# Recognition of a MarR family repressor by a nanobody

The only tyrosine in the target, a MarR family 2-MHQ and catechol resistance regulon transcriptional repressor, lies on a helix among lysines and nonpolar side chains. That helix forms part of the site addressed here by a 120-residue nanobody.

Target sequence: MRSEETQAETTGGEKITAAKLWLVLARASASVGTFIERSMGLKGFCLTDFMILEALLHKGPMTISAIGEKVLLASASMTSAIDRLEERKLVHRSLSAEDRRVRLVDLTCDGRRFIEDLFAQHVDDLENISTGISQEERKVLYVALKKIGFAAQAATPPLPGHGGKVT

Starting binder: DVQLVESGGGLVQAGGSLRLSCAASGFTYRPLEEYWGRQAPGKGREWVSDILVDTNSTYYASSVKGRFTISRDNAKNTLYLQMNNLKPEDTALYYCVKDLGLYPWGVDVWGQGTQVTVSS

The two are predicted to dock like this:
């Protein structure tokens, strides 16, 4: 191999820079996200609705604030989302048997069936847009994305300004 | 509700072996993937090994491939990491993660970790 610093630049058509990889990753993520949101919208849901139902499916009954922490949604938006799902009879509110001051949200029987079917459909939808990606390509991509995600996390500097209180 | 508890860490000589366990409780739905990560003192988190629950496909970081084996006992709802031929650079806090949702902000659960220290 000739000197890498100059020869790599002159064969740039065969080299994919990290900046180009990041751009492609960001665009792919945005495109898949739009695809998923459009699919949800056609069913009368937004992505937030799915995230709430999925959290309840996996973790069971939770307070509104606990759900909000899982889906990273402000508490005012959470109340509106829960209201919409309750109006559709997919969730219900109740008071905790242990503490009447605590309101829990849980799936109804219809809600559980609905989210289970929707989850399966999303898995199929993702497979349908991924048919052009072979299993070998998926394995390589999976490992590479894990590597870059962890490397970015490791390289992230501490918060500026108030850094002392973080440590 | 849902919890992950790691165990099996400890002090071991270089070349030795340890088996880590990650016991899961409170889960009502099987995760899409389960993985081990580690964090060495003063360093960022490093991915170690994954298992995809639906296919049982396993993946390893290059630094541990051939030495570590991830496995799962579905009856006990427990994830394992068999670590052989341990090296001082394997010293870290090891933690397990279960990824339950399809989205990047989805529902995941993290364990608190178990310390592995490999003396030279």
């Amino acid at each position: 191999m000739r000197s890498e610093e100059t020869q790599a630049e002159t064969t740039g058509g065969e080299k994919i820079t990290a900046a180009k990889l990041w751009l492609v990753l960001a665009r792919a993520s945005a495109s898949v996200g739009t695809f998923i949101e459009r699919s949800m919208g056609l069913k009368g849901f937004c992505l937030t609705d799915f995230m709430i139902l999925e959290a309840l499916l996996h973790k069971g009954p939770m307070t509104i604030s606990a759900i909000g922490e899982k889906v990273l949604l402000a508490s005012a938006s959470m109340t509106s989302a829960i209201d919409r799902l309750e109006e559709r009879k997919l969730v219900h509110r109740s008071l905790s048997a242990e503490d009447r001051r605590v309101r829990l949200v849980d799936l109804t029987c219809d809600g559980r069936r609905f989210i289970e079917d929707l989850f399966a459909q999303h898995v199929d939808d993702l497979e349908n847009i991924s048919t052009g990606i072979s299993q070998e390509e998926r394995k390589v991509l999976y490992v590479a994305l894990k590597k870059i995600g962890f490397a970015a996390q490791a390289a992230t500097p501490p918060l500026p300004g108030h850094g002392g209180k973080v440590t | 509700d849902v919890q992950l508890v790691e165990s099996g860490g400890g002090l071991v000589q270089a070349g030795g072996s340890l088996r880590l366990s990650c016991a899961a409780s409170g889960f009502t739905y099987r995760p899409l993937e389960e993985y081990w990560g580690r964090q060495a003192p003063g360093k960022g988190r490093e991915w170690v090994s994954d298992i995809l629950v639906d296919t049982n496909s396993t993946y390893y970081a290059s630094s541990v491939k051939g030495r570590f084996t991830i496995s799962r006992d579905n009856a006990k709802n427990t994830l394992y990491l068999q670590m052989n031929n341990l090296k001082p650079e394997d010293t870290a806090l090891y933690y397990c993660v279960k990824d339950l949702g399809l989205y990047p902000w989805g529902v995941d659960v993290w364990g608190q970790g178990t310390q592995v220290t490999v003396s030279s």

Numbering is sequential along each chain and follows no antibody scheme. At the start, the binder's CDR2 meets the helix bearing target Tyr142 and Lys146, while CDR3 lies around target Glu54 and His58. All structures and outcomes are computed predictions, untested by experiment. Each variant is made from the current lead, initially the starting binder, and compared with it.

## 1. Y35H

Given Y35H, the binder will likely bind about as well as before. In CDR1, Tyr35 has no steady target contact, and histidine only grazes target Lys146 and Phe150. The mutation is set aside.

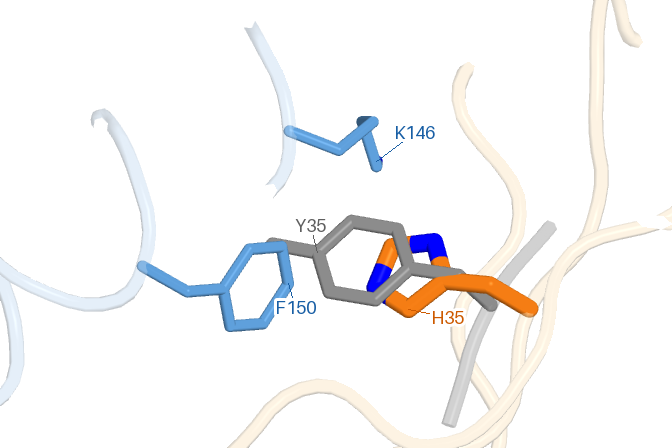
Y35H beside target Lys146 and Phe150, with the old side chain gray, the new one orange and target residues blue. Here and below, any dashes link polar atoms that lie close in one sampled model; only those that persist from model to model count as bonds in the text.

## 2. Y103F

The Y103F form is predicted to perform on a par with the current lead, which stays. Either CDR3 ring rests against target Ile36, Leu47 and Phe50, and binder Leu102 adds packing against target Glu54. The hydroxyl appears dispensable on this nonpolar patch.

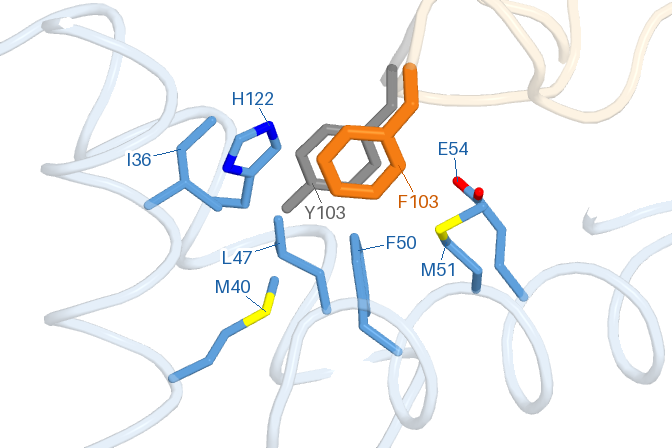
Y103F among target Ile36, Leu47, Phe50 and their neighbors.

## 3. L100H

The L100H variant is much like the current lead in modelled binding and is not kept. Both CDR3 residues lie against target His58 and hydrogen-bond to it through the backbone, which may explain why the side chain can vary.

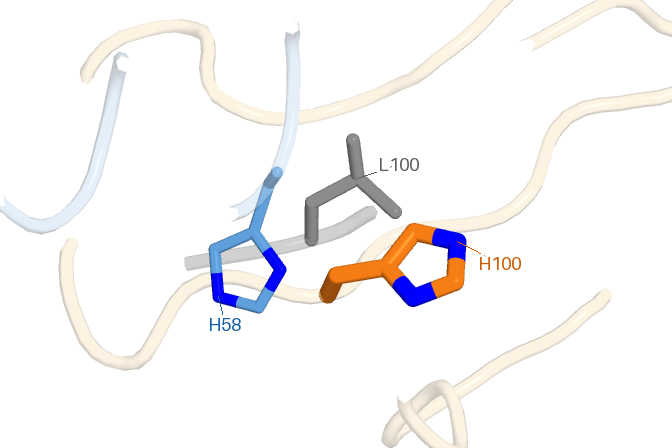
L100H next to target His58.

## 4. Y29V

Placed in the current lead, Y29V seems inconsequential for predicted binding. The smaller CDR1 residue keeps target Leu57 and His58 but no longer reaches Phe119, suggesting that this last contact adds little. Tyrosine stays.

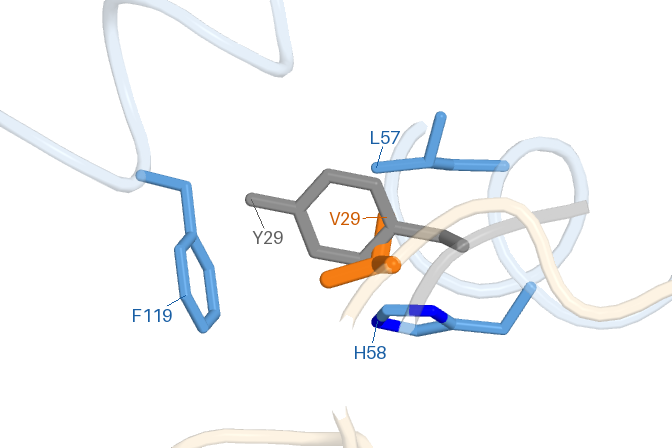
Y29V with target Leu57, His58 and Phe119.

## 5. Y103M

If tested, Y103M is expected to come out level with the current lead. Methionine holds on to target Ile36 and Phe50 and exchanges Leu47 for His122. A flexible nonpolar chain can apparently stand in for the ring, but the lead is unchanged.

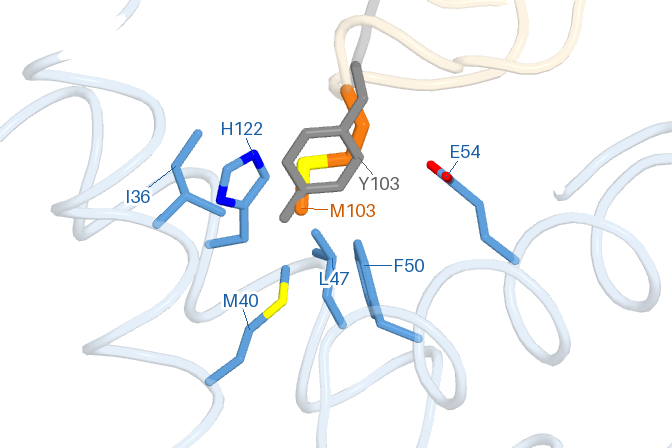
Y103M amid target Ile36, Leu47, Phe50 and His122.

## 6. G101Q

G101Q lowers the binder's predicted affinity. Gly101 in CDR3 lightly brushes target Glu54 and His58, whereas the glutamine variant cannot be placed reliably on the target. The loop may need glycine's small size or backbone freedom, and glycine remains.

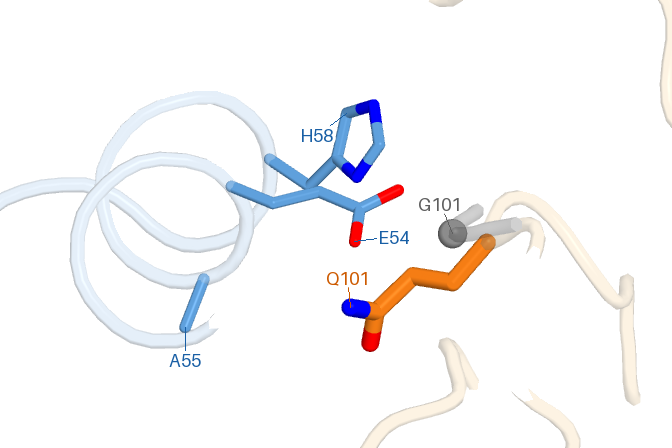
G101Q near target Glu54, Ala55 and His58.

## 7. Y29F

With Y29F, the binder is expected to bind no differently. Phenylalanine covers target Leu57, His58 and Phe119 just as tyrosine does, so the hydroxyl seems unnecessary here. The starting binder is still the current lead.

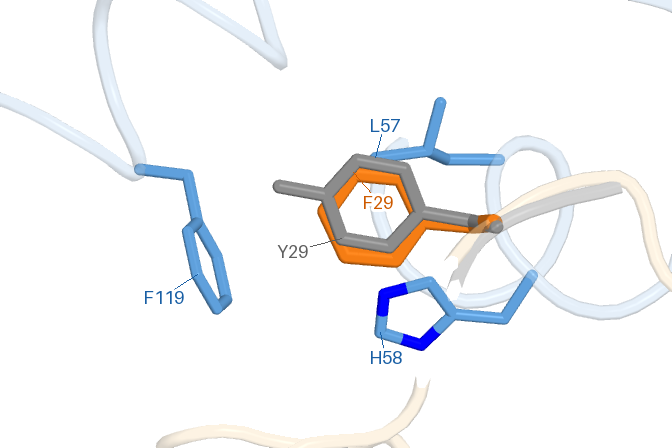
Y29F alongside target Leu57, His58 and Phe119.

## 8. E33V

The E33V form is predicted to outperform the current lead, and replaces it. CDR1 gives up a salt bridge to target Lys146 for a glancing contact with Tyr142, while binder Trp105 gains packing against target Leu72.

A salt bridge must repay the cost of stripping water from its charges. Binder Asp50 already pairs with the same lysine, so a second carboxylate may cost more than it returns.

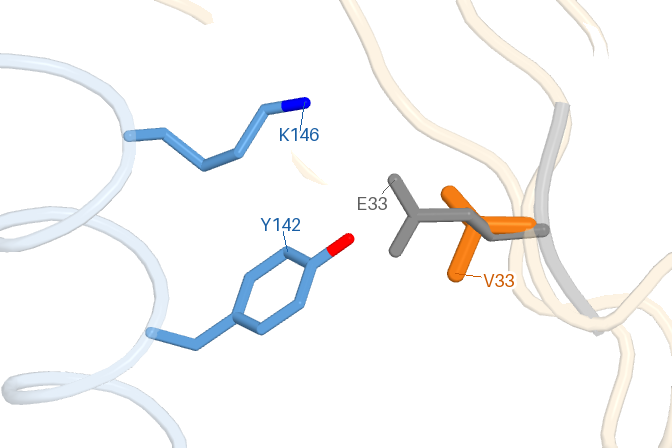
E33V with target Tyr142 and Lys146.

## 9. W105G

The W105G variant is computed to be a stronger binder than the current lead and is carried forward. Trp105 in CDR3 lies against target Met51, Val71 and Leu72, whereas glycine makes no lasting contact. Lost packing does not explain a gain, though glycine might relieve strain beside the binder's rigid Pro104.

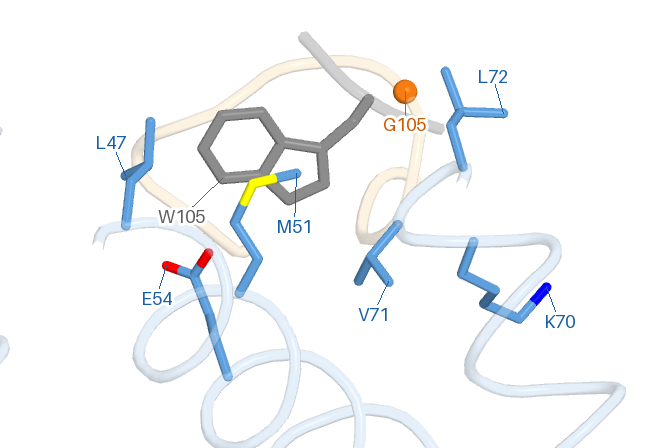
W105G with target Met51, Val71, Leu72 and nearby residues.

## 10. D50F

In the current lead, D50F appears highly unfavorable to predicted binding and is rejected. Asp50 in CDR2 packs against and hydrogen-bonds to target Tyr142, besides forming a salt bridge with Lys146. Phenylalanine can supply neither polar interaction, and no dependable pose emerges. Lost polarity and added bulk may both contribute.

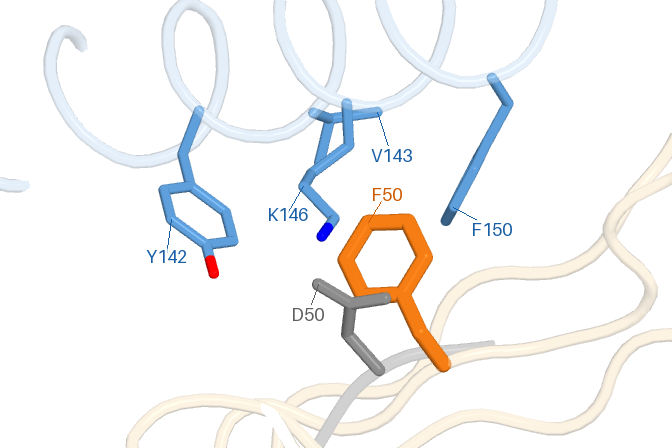
D50F among target Tyr142, Val143, Lys146 and Phe150.

## 11. Y59W

Y59W is expected to fall behind the current lead and is not kept. Both CDR2 rings lie on target Lys139, Tyr142 and Val143. Binder Leu102 even gains packing against target Phe50 and Val123, and binder Tyr103 a hydrogen bond to target His122. These contacts leave the decline unexplained.

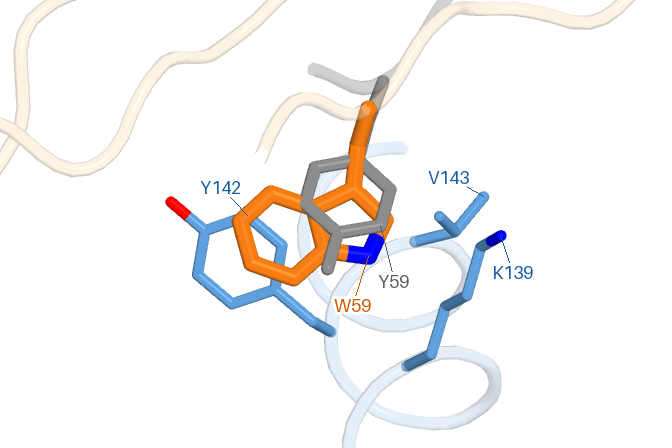
Y59W beside target Lys139, Tyr142 and Val143.

## 12. Y59Q

Y59Q leaves the binder with far lower predicted affinity. Tyrosine's packing against target Lys139, Tyr142 and Val143 gives way to an uncertain binding arrangement. Together with Y59W, this suggests that the surface suits an aromatic ring of about tyrosine's size. Tyrosine is retained.

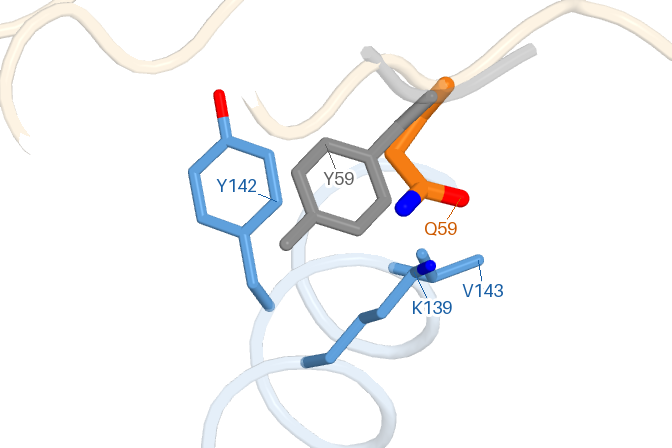
Y59Q with target Lys139, Tyr142 and Val143.

## 13. G101L

Given G101L, the binder is predicted to bind worse, so glycine stays. Leucine replaces faint contacts with packing against target Glu54 and Ala55. Elsewhere, binder Arg45, Tyr103 and Val107 lose their packing against target Val166, Phe50 and Glu54, respectively. As with glutamine, a side chain here may disturb how the loop settles.

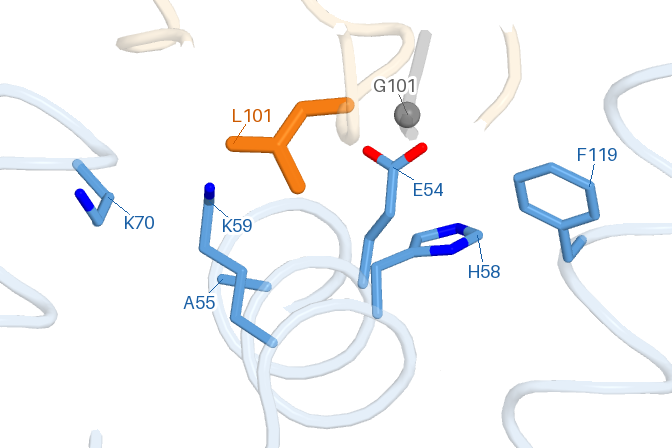
G101L amid target Glu54, Ala55, His58 and Phe119.

## 14. P104A

The P104A form performs better than the current lead in the predictions and takes its place. Pro104 in CDR3 has no steady partner, while alanine skims target Met51 and Lys70. Binder Tyr103 gains packing and a hydrogen bond with target His122, although binder Val107 loses its contact with target Glu54. Removing proline's backbone constraint plausibly lets the loop fit better.

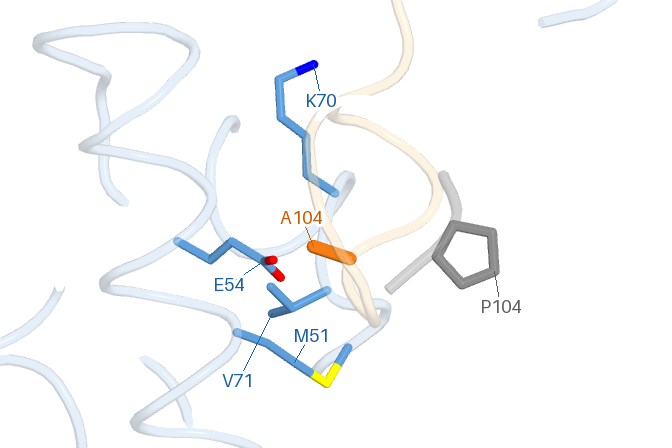
P104A near target Met51, Glu54, Lys70 and Val71, with the old binder laid onto the new pose.

## 15. G105W

The G105W variant is predicted to be a far stronger binder than the current lead and is adopted. Tryptophan, like glycine, only grazes target Lys70. However, binder Ala104 now packs against target Glu54, and the backbone of binder Val107 hydrogen-bonds to target Lys59.

This mutation reverses W105G, but the preceding residue is now alanine instead of proline. The value of tryptophan therefore seems to depend on its neighbor, perhaps through the shape of the loop.

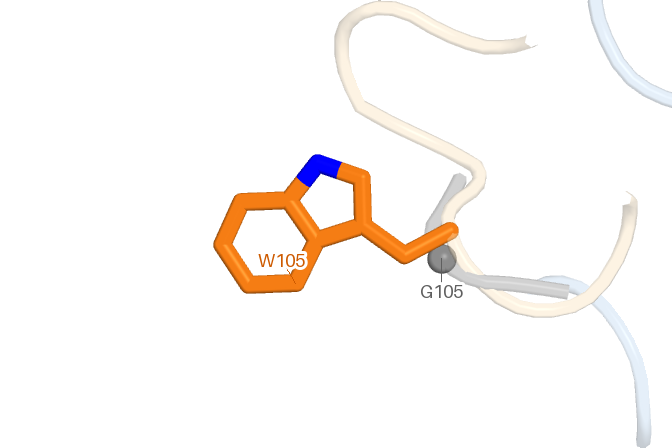
G105W, with no target residue close enough to be drawn.

## 16. L102H

Placed in the current lead, L102H seems very unfavorable to modelled binding and is discarded. Histidine keeps this CDR3 position's backbone hydrogen bond to target Glu54, adding a side-chain bond and packing there, but loses target Phe119. Binder Trp105 gains contact with target Leu72, while binder Val107 loses target Lys70. The new polar contact probably cannot replace leucine's nonpolar fit against an aromatic ring.

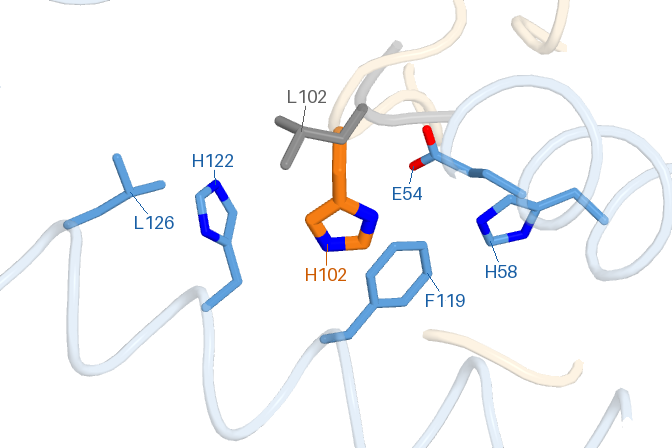
L102H among target Glu54, His58, Phe119, His122 and Leu126.

## 17. D108Q

If tested, D108Q is expected to trail the current lead, which stands. Neither residue at this CDR3 position touches the target steadily. Yet binder Ala104 loses its packing against target Glu54, and binder Val107 loses both its packing against target His58 and its backbone bond to Lys59. Aspartate may support the loop indirectly.

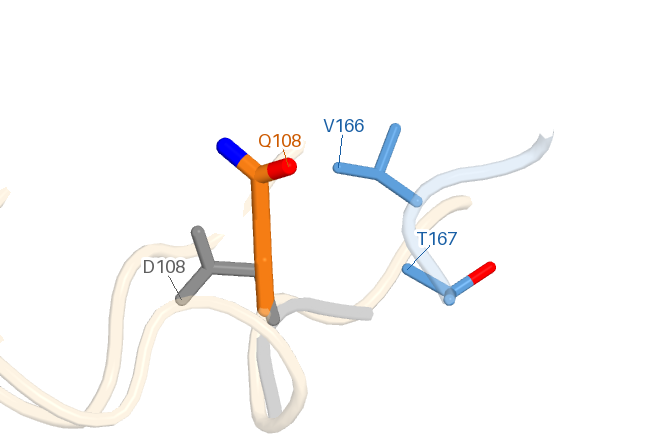
D108Q with target Val166 and Thr167.

## What the target asks of a binder

The best design overall is variant 15, which differs from the start by E33V and P104A. It is predicted to bind far better than the starting binder, with a confidently modelled interface.

Final binder: DVQLVESGGGLVQAGGSLRLSCAASGFTYRPLVEYWGRQAPGKGREWVSDILVDTNSTYYASSVKGRFTISRDNAKNTLYLQMNNLKPEDTALYYCVKDLGLYAWGVDVWGQGTQVTVSS

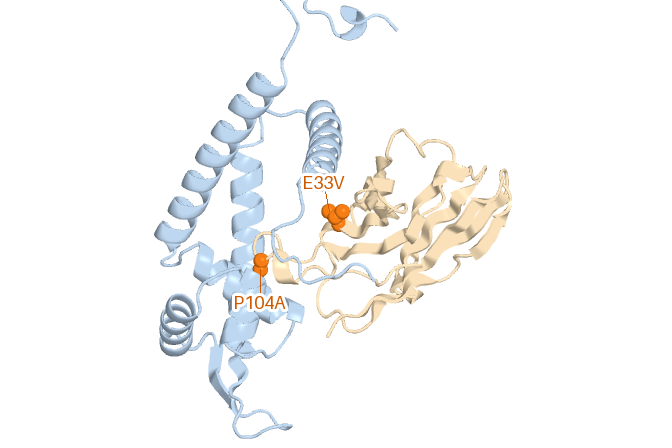
The final complex, with the target pale blue, the binder pale orange and the side chains changed by E33V and P104A as orange spheres.

Along the target helix from Lys139 to Phe150, the predictions favor a polar anchor amid aromatic and aliphatic packing. Binder Asp50 bonds to target Tyr142 and Lys146, while binder Tyr35, Trp47, Leu52 and Tyr59 cover the surrounding surface. Valine is preferred to glutamate at binder position 33, and tyrosine to tryptophan or glutamine at 59.

In CDR3, they favor nonpolar packing combined with backbone hydrogen bonds to target Glu54, His58, Lys59 and Lys70. Binder Leu102 meets target Phe119, and a large hydrophobic residue at binder position 103 covers target Ile36 and Phe50. The loop does best with Gly101, Asp108 and the pairing of Ala104 with Trp105. Binder positions 29, 35, 100 and 103 tolerate the replacements tried, at least in the starting design.

The predictions weigh against bulk at binder position 101, proline at 104 and glutamine at 108. They weigh most heavily against replacing the binder's Asp50 with a nonpolar ring, or its Tyr59 and Leu102 with more polar side chains.